Nanobody design against a CpsD/CapB family tyrosine-protein kinase from Derxia

Target sequence: MSQAVIDLVLRLDALVPATRGRVTEFIAPSGGEGVSTVAWSFAEVAATLYGRRVLVLGITPEVLGDAPSRSRPLFEALRQGTPVDDLVSEVGHNLHAGALVPPGHSRRRTAADLSDPAVWRHMRSRFDEIVLDVPPASRSKLGLVCAPFADAVLVVLEAERTRAPVAEKLVANLRSLRANVVGTVLNRRRFYVPDALYRRL

Starting nanobody, numbered sequentially along the chain: EVKLVESGGGLVQPGGSLRLSCAASGSISSFFIMGWYRQTPGKQRDLVADINEDGRTYYGDSVKGRFTISRDNTKNTVYLQMNSLKPEDTAVYYCYGFKLPPTLYWGQGTQVTVSS

Structure prediction before any mutation:
């Protein structure tokens, strides 16, 4: 299990060199493909085995209820000069969590904030890896909005369940936005074993 | 809803041992990471040790070789075995758990005091 994720990190490093502030997006077409498991496992390996300072950004409806400091709109606060370290939570060694869209915040406002290059430069200066764990394309356009800012986009599919036309449509949509789709991850839901990236679509 | 409850803290002489326990009200197999932070007066919380769902561990430099973290999924408990305790280990120790979707859970803390 961990070896497949280690192989994913190594193969991504070969395709998109691991430089400071590398942004990697994990996206799936439908939901249930195991995107968050793959993204967080990737992040944990990068943090603990490779000693990288990692930030994972995703949709978090609640961060333990009574933690209001972490419910602030991350991109808006960054644009207003709040240091990123005040807006994220350490959840393990070298491993940090932040919210793309905090609870109760407008998705349209978030899209505008995501377009600010200075916010991305700030985050890139503070972390070695930035991992985007976005909602499925079928439920939200947020992943498509984020994809052009990523250095690499990985499409997570469920082996023997995701139909080829569904996967091809997502890749086409991502590429029409000029996102760098570097490959696919085939995940086997019952064993949670991601297959290594193997080819371009 | 999951609650974390620490136990096993107390007063111990230098060189002694303590075993902290963190019992979860639900299954700990659903936690991506569980572990321990400590806070000394006037300082920020320090990550002491953590363990992921696959059993991979991390230890802070000041405790490596003296402390051992483990998990028992059948008892829904995470343990911190603390050997060769030093006065510098005196702190409030907090259990934490991290679940997916991202949610962070904290215990109330247990005092560990190492004093001659």
């Amino acid at each position: 299990m961990s070896q497949a994720v280690i192989d994913l990190v190594l193969r991504l490093d070969a395709l998109v060199p691991a430089t400071r502030g590398r942004v990697t997006e994990f996206i799936a077409p439908s939901g249930g493909e195991g995107v968050s498991t793959v993204a967080w496992s990737f992040a944990e390996v990068a943090a603990t085995l490779y000693g990288r300072r990692v930030l994972v950004l995703g949709i978090t409806p609640e961060v333990l209820g009574d933690a209001p400091s972490r419910s602030r709109p991350l991109f808006e606060a960054l644009r207003q000069g709040t240091p990123v370290d005040d807006l994220v939570s350490e959840v393990g060694h070298n491993l940090h969590a932040g919210a793309l869209v905090p609870p109760g915040h407008s998705r349209r406002r978030t899209a505008a904030d995501l377009s600010d290059p200075a916010v991305w430069r700030h985050m890139r200066s503070r972390f070695d890896e930035i991992v985007l764990d976005v909602p499925p394309a079928s439920r939200s356009k947020l992943g498509l909005v984020c994809a052009p800012f990523a250095d690499a986009v990985l499409v997570v599919l469920e082996a023997e369940r995701t139909r080829a036309p569904v996967a091809e449509k997502l890749v086409a949509n991502l590429r029409s936005l000029r996102a760098n789709v570097v490959g696919t991850v085939l995940n086997r839901r019952r064993f949670y074993v991601p297959d290594a990236l193997y080819r371009r679509l | 809803e999951v609650k974390l409850v620490e136990s096993g803290g107390g007063l111990v002489q230098p060189g002694g041992s303590l075993r902290l326990s963190c019992a979860a009200s639900g299954s700990i197999s659903s936690f991506f990471i569980m572990g321990w932070y400590r806070q000394t007066p006037g300082k920020q919380r320090d990550l002491v040790a953590d363990i992921n769902e696959d059993g991979r561990t991390y230890y802070g430099d000041s405790v490596k070789g003296r402390f051992t973290i483990s998990r028992d999924n059948t008892k829904n408990t995470v343990y911190l075995q603390m050997n060769s305790l030093k006065p510098e280990d005196t702190a409030v120790y907090y259990c934490y758990g991290f679940k997916l979707p991202p949610t962070l859970y904290w215990g109330q803390g247990t005092q560990v005091t190492v004093s001659s």

All structures and shifts in binding described here come from computation, and none from measurement.

1. What does L104F do in the binder's CDR3? The candidate is a far poorer predicted binder than the parent. Leu104 rests against the target's Val91, whereas with phenylalanine the complex cannot be modelled reliably. A rigid ring may not fit where leucine does, and the parent stands.

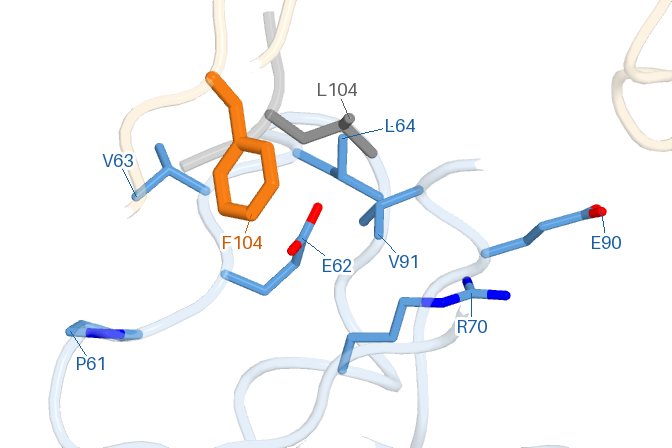
L104F near the target's Glu90 and Val91, with the old side chain gray, the new one orange and target residues blue. In every panel, a dashed line is a polar contact in that particular model; the text follows the consensus of the predictions, so the two can differ.

2. How does F32M fare in CDR1? It is a predicted gain, and the candidate becomes the parent. Methionine lies against the target's helical Trp40 and Glu44, just as phenylalanine does. The binder's Ile33 and Asn52 gain packing with Gly92 and Glu44 respectively, while its Pro102 leaves Thr60. A flexible side chain perhaps lets its neighbors settle closer.

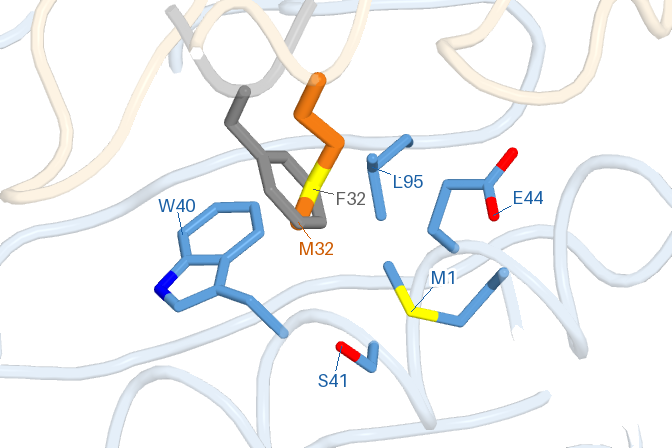
F32M beside the target's Trp40 and Glu44.

3. And T103D, in CDR3? This change is expected to hurt badly and is dropped. Thr103 sits against Val63 in a target loop, which aspartate only grazes. Although the binder's Tyr37 gains a hydrogen bond to the Glu90 backbone, its Ile33 and Leu104 lose packing and its Arg56 loses a salt bridge to Glu44. A charge beside a nonpolar patch may unsettle the wider interface.

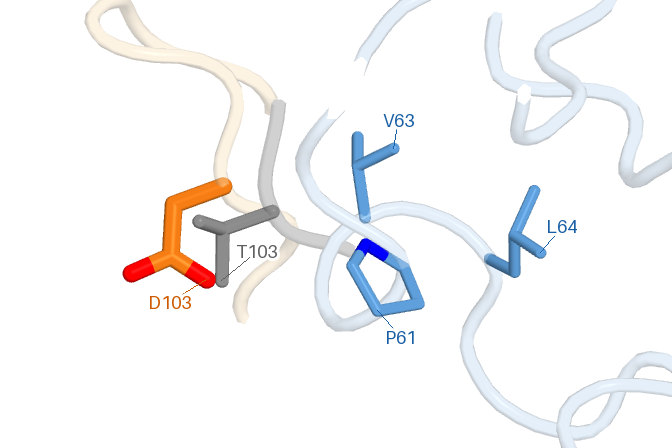
T103D with the target's Pro61, Val63 and Leu64.

4. What happens with M32Y? The candidate scores far below the parent, so methionine stays. Met32 contacts the target's Trp40 and Glu44, but no dependable arrangement emerges for tyrosine. Since phenylalanine is accommodated here, the likely difficulty is the added hydroxyl, which needs both room and a polar partner.

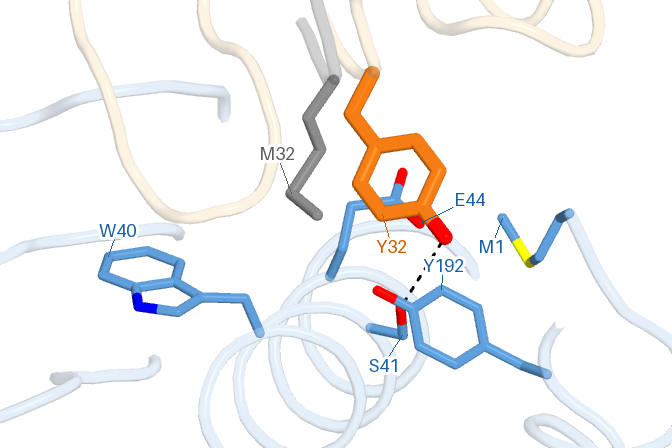
M32Y near the target's Trp40, Ser41 and Glu44.

5. Does Y58H, in CDR2, make a difference? It is computed to be unfavorable, and tyrosine is kept. Either ring lies against the target's loop residue His93, and the binder's Tyr37 even gains a hydrogen bond to the Glu90 backbone. These contacts do not explain the result, though the smaller, more polar ring may cover His93 less well.

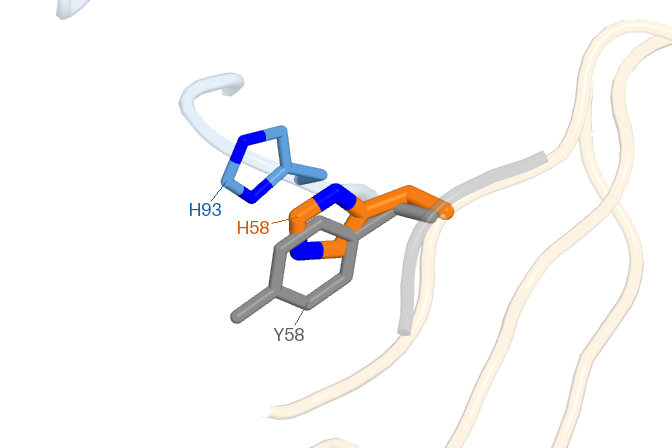
Y58H next to the target's His93.

6. What about P102V in CDR3? The predicted loss is large, and the parent is unchanged. Valine keeps proline's contact with the target's Trp40 and adds Thr60, so lost contact is not the explanation. Proline restricts the backbone, and its value may lie in holding the loop's shape.

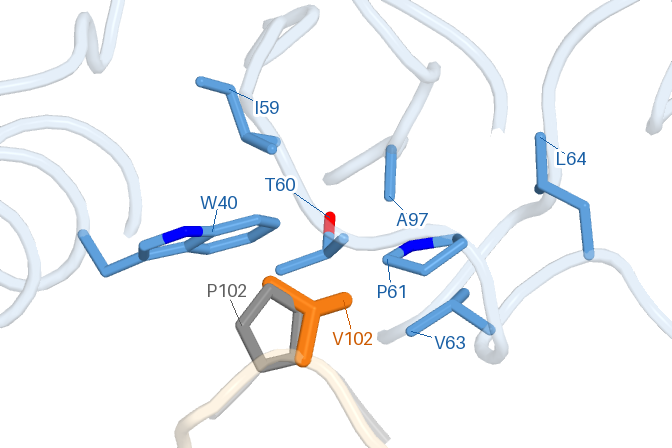
P102V with the target's Trp40 and Thr60.

7. Suppose R56E in CDR2 is combined with F98N in CDR3: what follows? The pair scores far below the parent and is discarded. Arg56 forms a salt bridge with the target's Glu44, hydrogen-bonds to Thr48 and lies along Thr48 and Leu49, while Phe98 contacts Trp40 and Val91. The candidate has no trustworthy bound structure. Charge repulsion from Glu44 and the loss of a hydrophobic ring are both plausible causes, but they cannot be separated here.

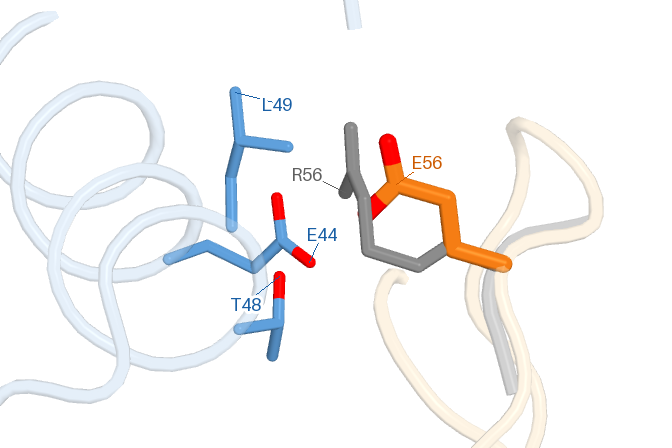
R56E, laid onto the parent's pose, with the target's Glu44, Thr48 and Leu49.

8. How does F98A do on its own? It too gives a much poorer predicted binder, and Phe98 remains. The ring bridges the target's helical Trp40 and strand residue Val91, and with alanine the binder's placement becomes uncertain. A methyl group presumably cannot fill that space. Losing the ring could thus account for the previous result as well, leaving R56E unjudged.

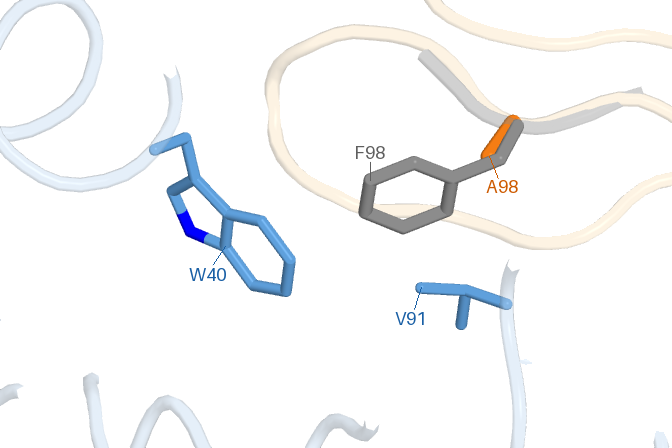
F98A, laid onto the parent's pose, with the target's Trp40 and Val91.

9. What comes of I33W in CDR1? The change is expected to hurt and is not kept. Ile33 touches the target's Glu44 and Gly92, whereas tryptophan reaches Trp40, Glu44 and Leu95 and hydrogen-bonds to the Val91 backbone. However, the binder's Asn52 loses packing with Glu44, and its Arg56 with Leu49. The broad ring may make its own contacts at the expense of CDR2.

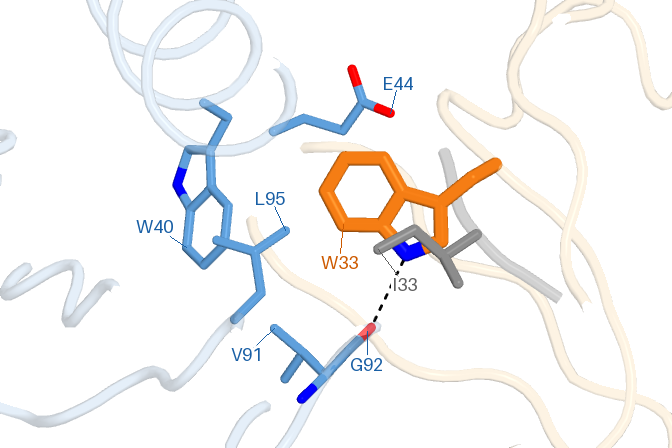
I33W among the target's Trp40, Glu44, Val91, Gly92 and Leu95.

10. What if CDR3 takes both L100W and T103W? Together they are computed to be strongly unfavorable, so the parent carries on. Leu100 meets the target's Trp40 and Thr103 meets Val63, but the candidate finds no convincing position on the target. Crowding is a reasonable guess, though neither tryptophan can be singled out.

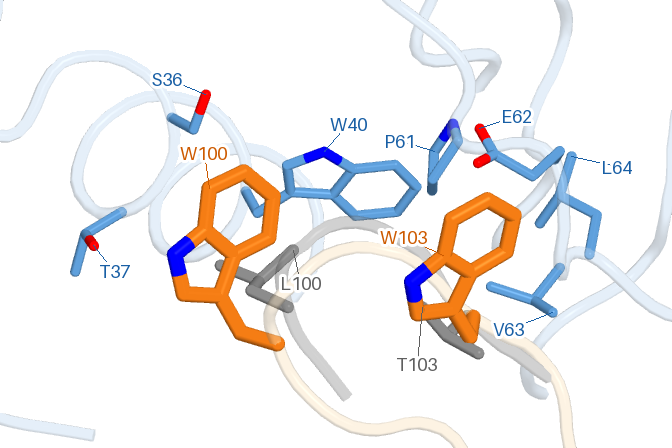
L100W and T103W, laid onto the parent's pose, near the target's Trp40 and Val63.

11. Where does pairing D54S in CDR2 with T103G lead? It leads to a predicted loss, and neither change is kept. Asp54 only brushes the target's Ser2, and serine at that position has no lasting partner. Glycine gives up most of threonine's contact with the target's Val63 and may also loosen CDR3. Either change could be responsible.

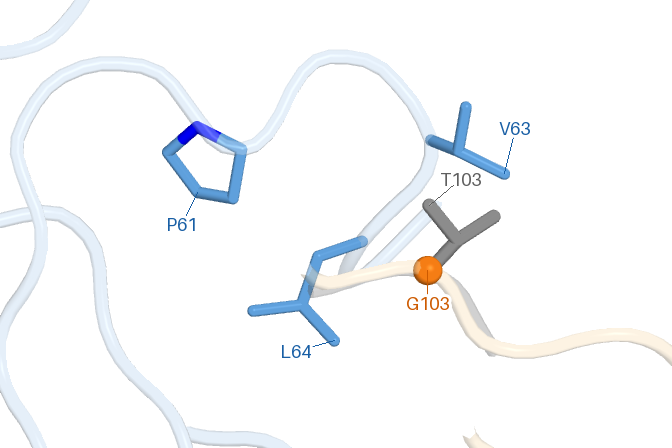
T103G beside the target's Pro61, Val63 and Leu64.

12. How does L104R compare? This candidate is a better predicted binder and takes over as the parent. Arginine retains leucine's contact with the target's Val91 and adds a hydrogen bond to the Glu90 backbone. The binder's Tyr96 now lies against Val91 and hydrogen-bonds to its backbone, and Pro102 regains the target's Thr60. Unlike the phenylalanine tried here, arginine has a flexible stem and a polar tip, which seem to suit the edge of this strand.

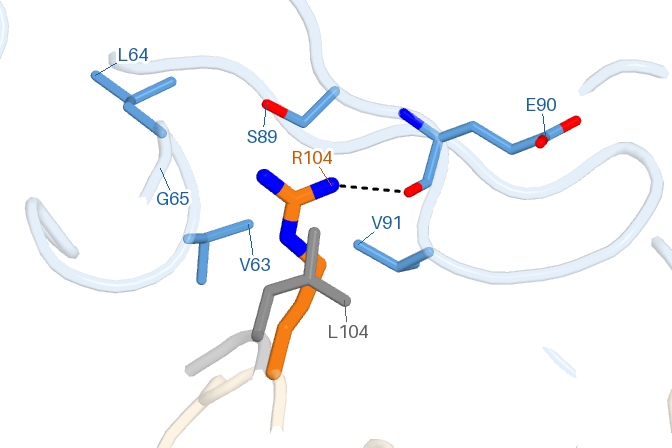
L104R near the target's Ser89, Glu90 and Val91.

13. What does L100W do alone? It scores far below the parent, and leucine stays. Leu100 contacts the target's Thr37 and Trp40, while tryptophan keeps Trp40 but trades Thr37 for Ser36. The larger ring may sit awkwardly on this helix. The change could by itself explain the earlier tryptophan pair, although the parent has changed since then.

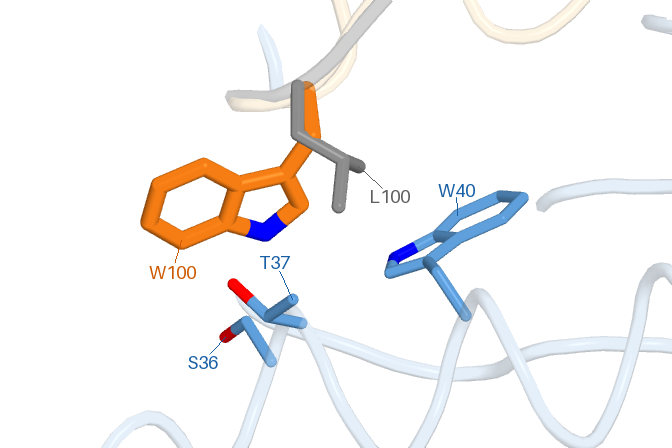
L100W with the target's Ser36, Thr37 and Trp40.

14. And D50V, in CDR2? It is expected to hurt greatly and is left behind. Asp50 hydrogen-bonds to the backbone of the target's His93, and with valine no reliable complex is predicted. Valine's side chain cannot form that bond, so it would probably leave a polar backbone group covered without a partner.

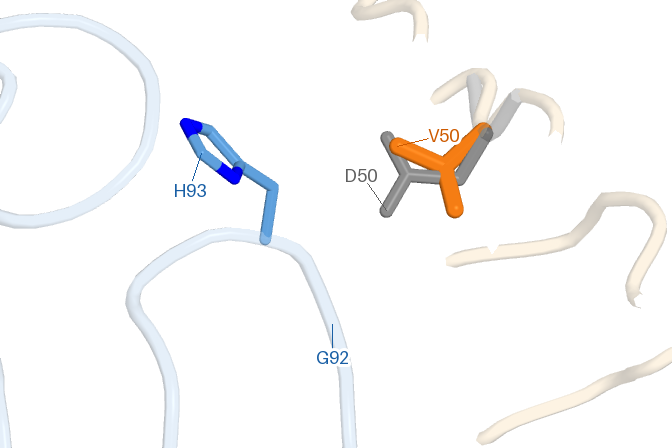
D50V, laid onto the parent's pose, beside the target's Gly92 and His93.

15. What is the effect of I33R together with D54E? The pair is computed to be favorable, and both changes enter the parent. In the outgoing parent, Ile33 only skims the target's Glu44, Val91, Gly92 and Leu95. Arginine fits against Glu44, Gly92 and Leu95, forms a salt bridge with Glu44 and hydrogen-bonds to the His93 backbone. Glu54 keeps the hydrogen bond that Asp54 makes to the target's Ser2. Meanwhile the binder's Arg56 gives up its own bridge to Glu44, and Leu100 and Pro102 lose Thr37 and Thr60 respectively. The new contacts center on Arg33, but neither change is tested alone, so the credit belongs to the pair.

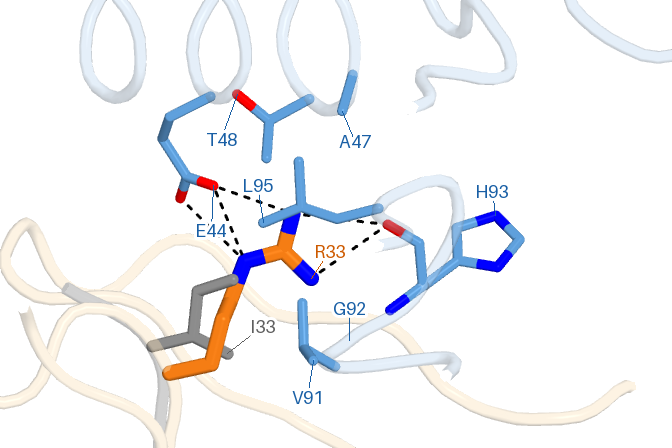
I33R among the target's Glu44, Gly92, His93 and Leu95.

16. What happens when R104L puts leucine back? The candidate scores about level with the parent, which keeps its arginine. Arg104 now forms a salt bridge with the target's Asp66 and a hydrogen bond to the Glu90 backbone, and leucine exchanges these for contact with Val91. Arginine's earlier advantage therefore seems to depend on the rest of the binder.

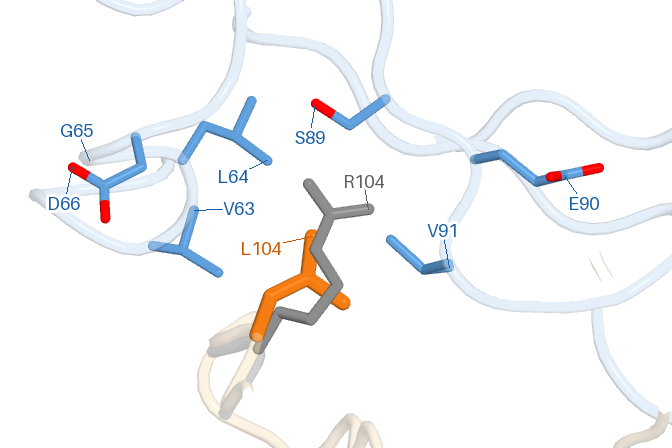
R104L with the target's Asp66, Glu90 and Val91.

The best design carries F32M, I33R, D54E and L104R. It is a far better predicted binder than the starting nanobody, and its interface is modelled with confidence.

Final sequence: EVKLVESGGGLVQPGGSLRLSCAASGSISSFMRMGWYRQTPGKQRDLVADINEEGRTYYGDSVKGRFTISRDNTKNTVYLQMNSLKPEDTAVYYCYGFKLPPTRYWGQGTQVTVSS

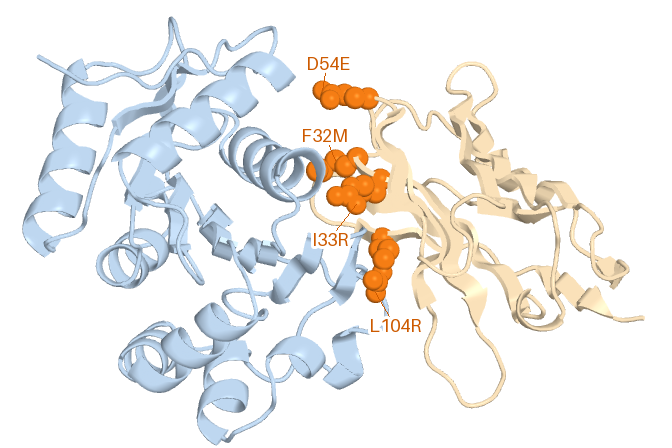
The final complex, with the target pale blue, the binder pale orange and the side chains that differ from the start as orange spheres.

What, then, does this target want? Around its Trp40, the predictions favor nonpolar binder side chains of the right size: flexible Met32, Leu100, Pro102 and the ring of Phe98, which also reaches the target's Leu64 and Val91. The target's Glu44 and the backbone from Glu90 to His93 call for polar partners. The binder's Arg33, favored together with Glu54, serves both, while Asp50 bonds to the His93 backbone and Tyr58 lies against that residue. Binder Tyr37 and Asn52 hydrogen-bond to Glu90 and Glu44 respectively, though neither is varied. Threonine is preferred at binder position 103, and position 104 accepts arginine or leucine.

The predictions argue against tyrosine at binder position 32, tryptophan at 33 or 100, phenylalanine at 104 and aspartate at 103. They also disfavor giving up Asp50, Tyr58, Phe98 or Pro102 for the replacements tried. Extra bulk or an extra contact is not enough on this surface, and the favored side chains appear to be those that fit while leaving room for their neighbors.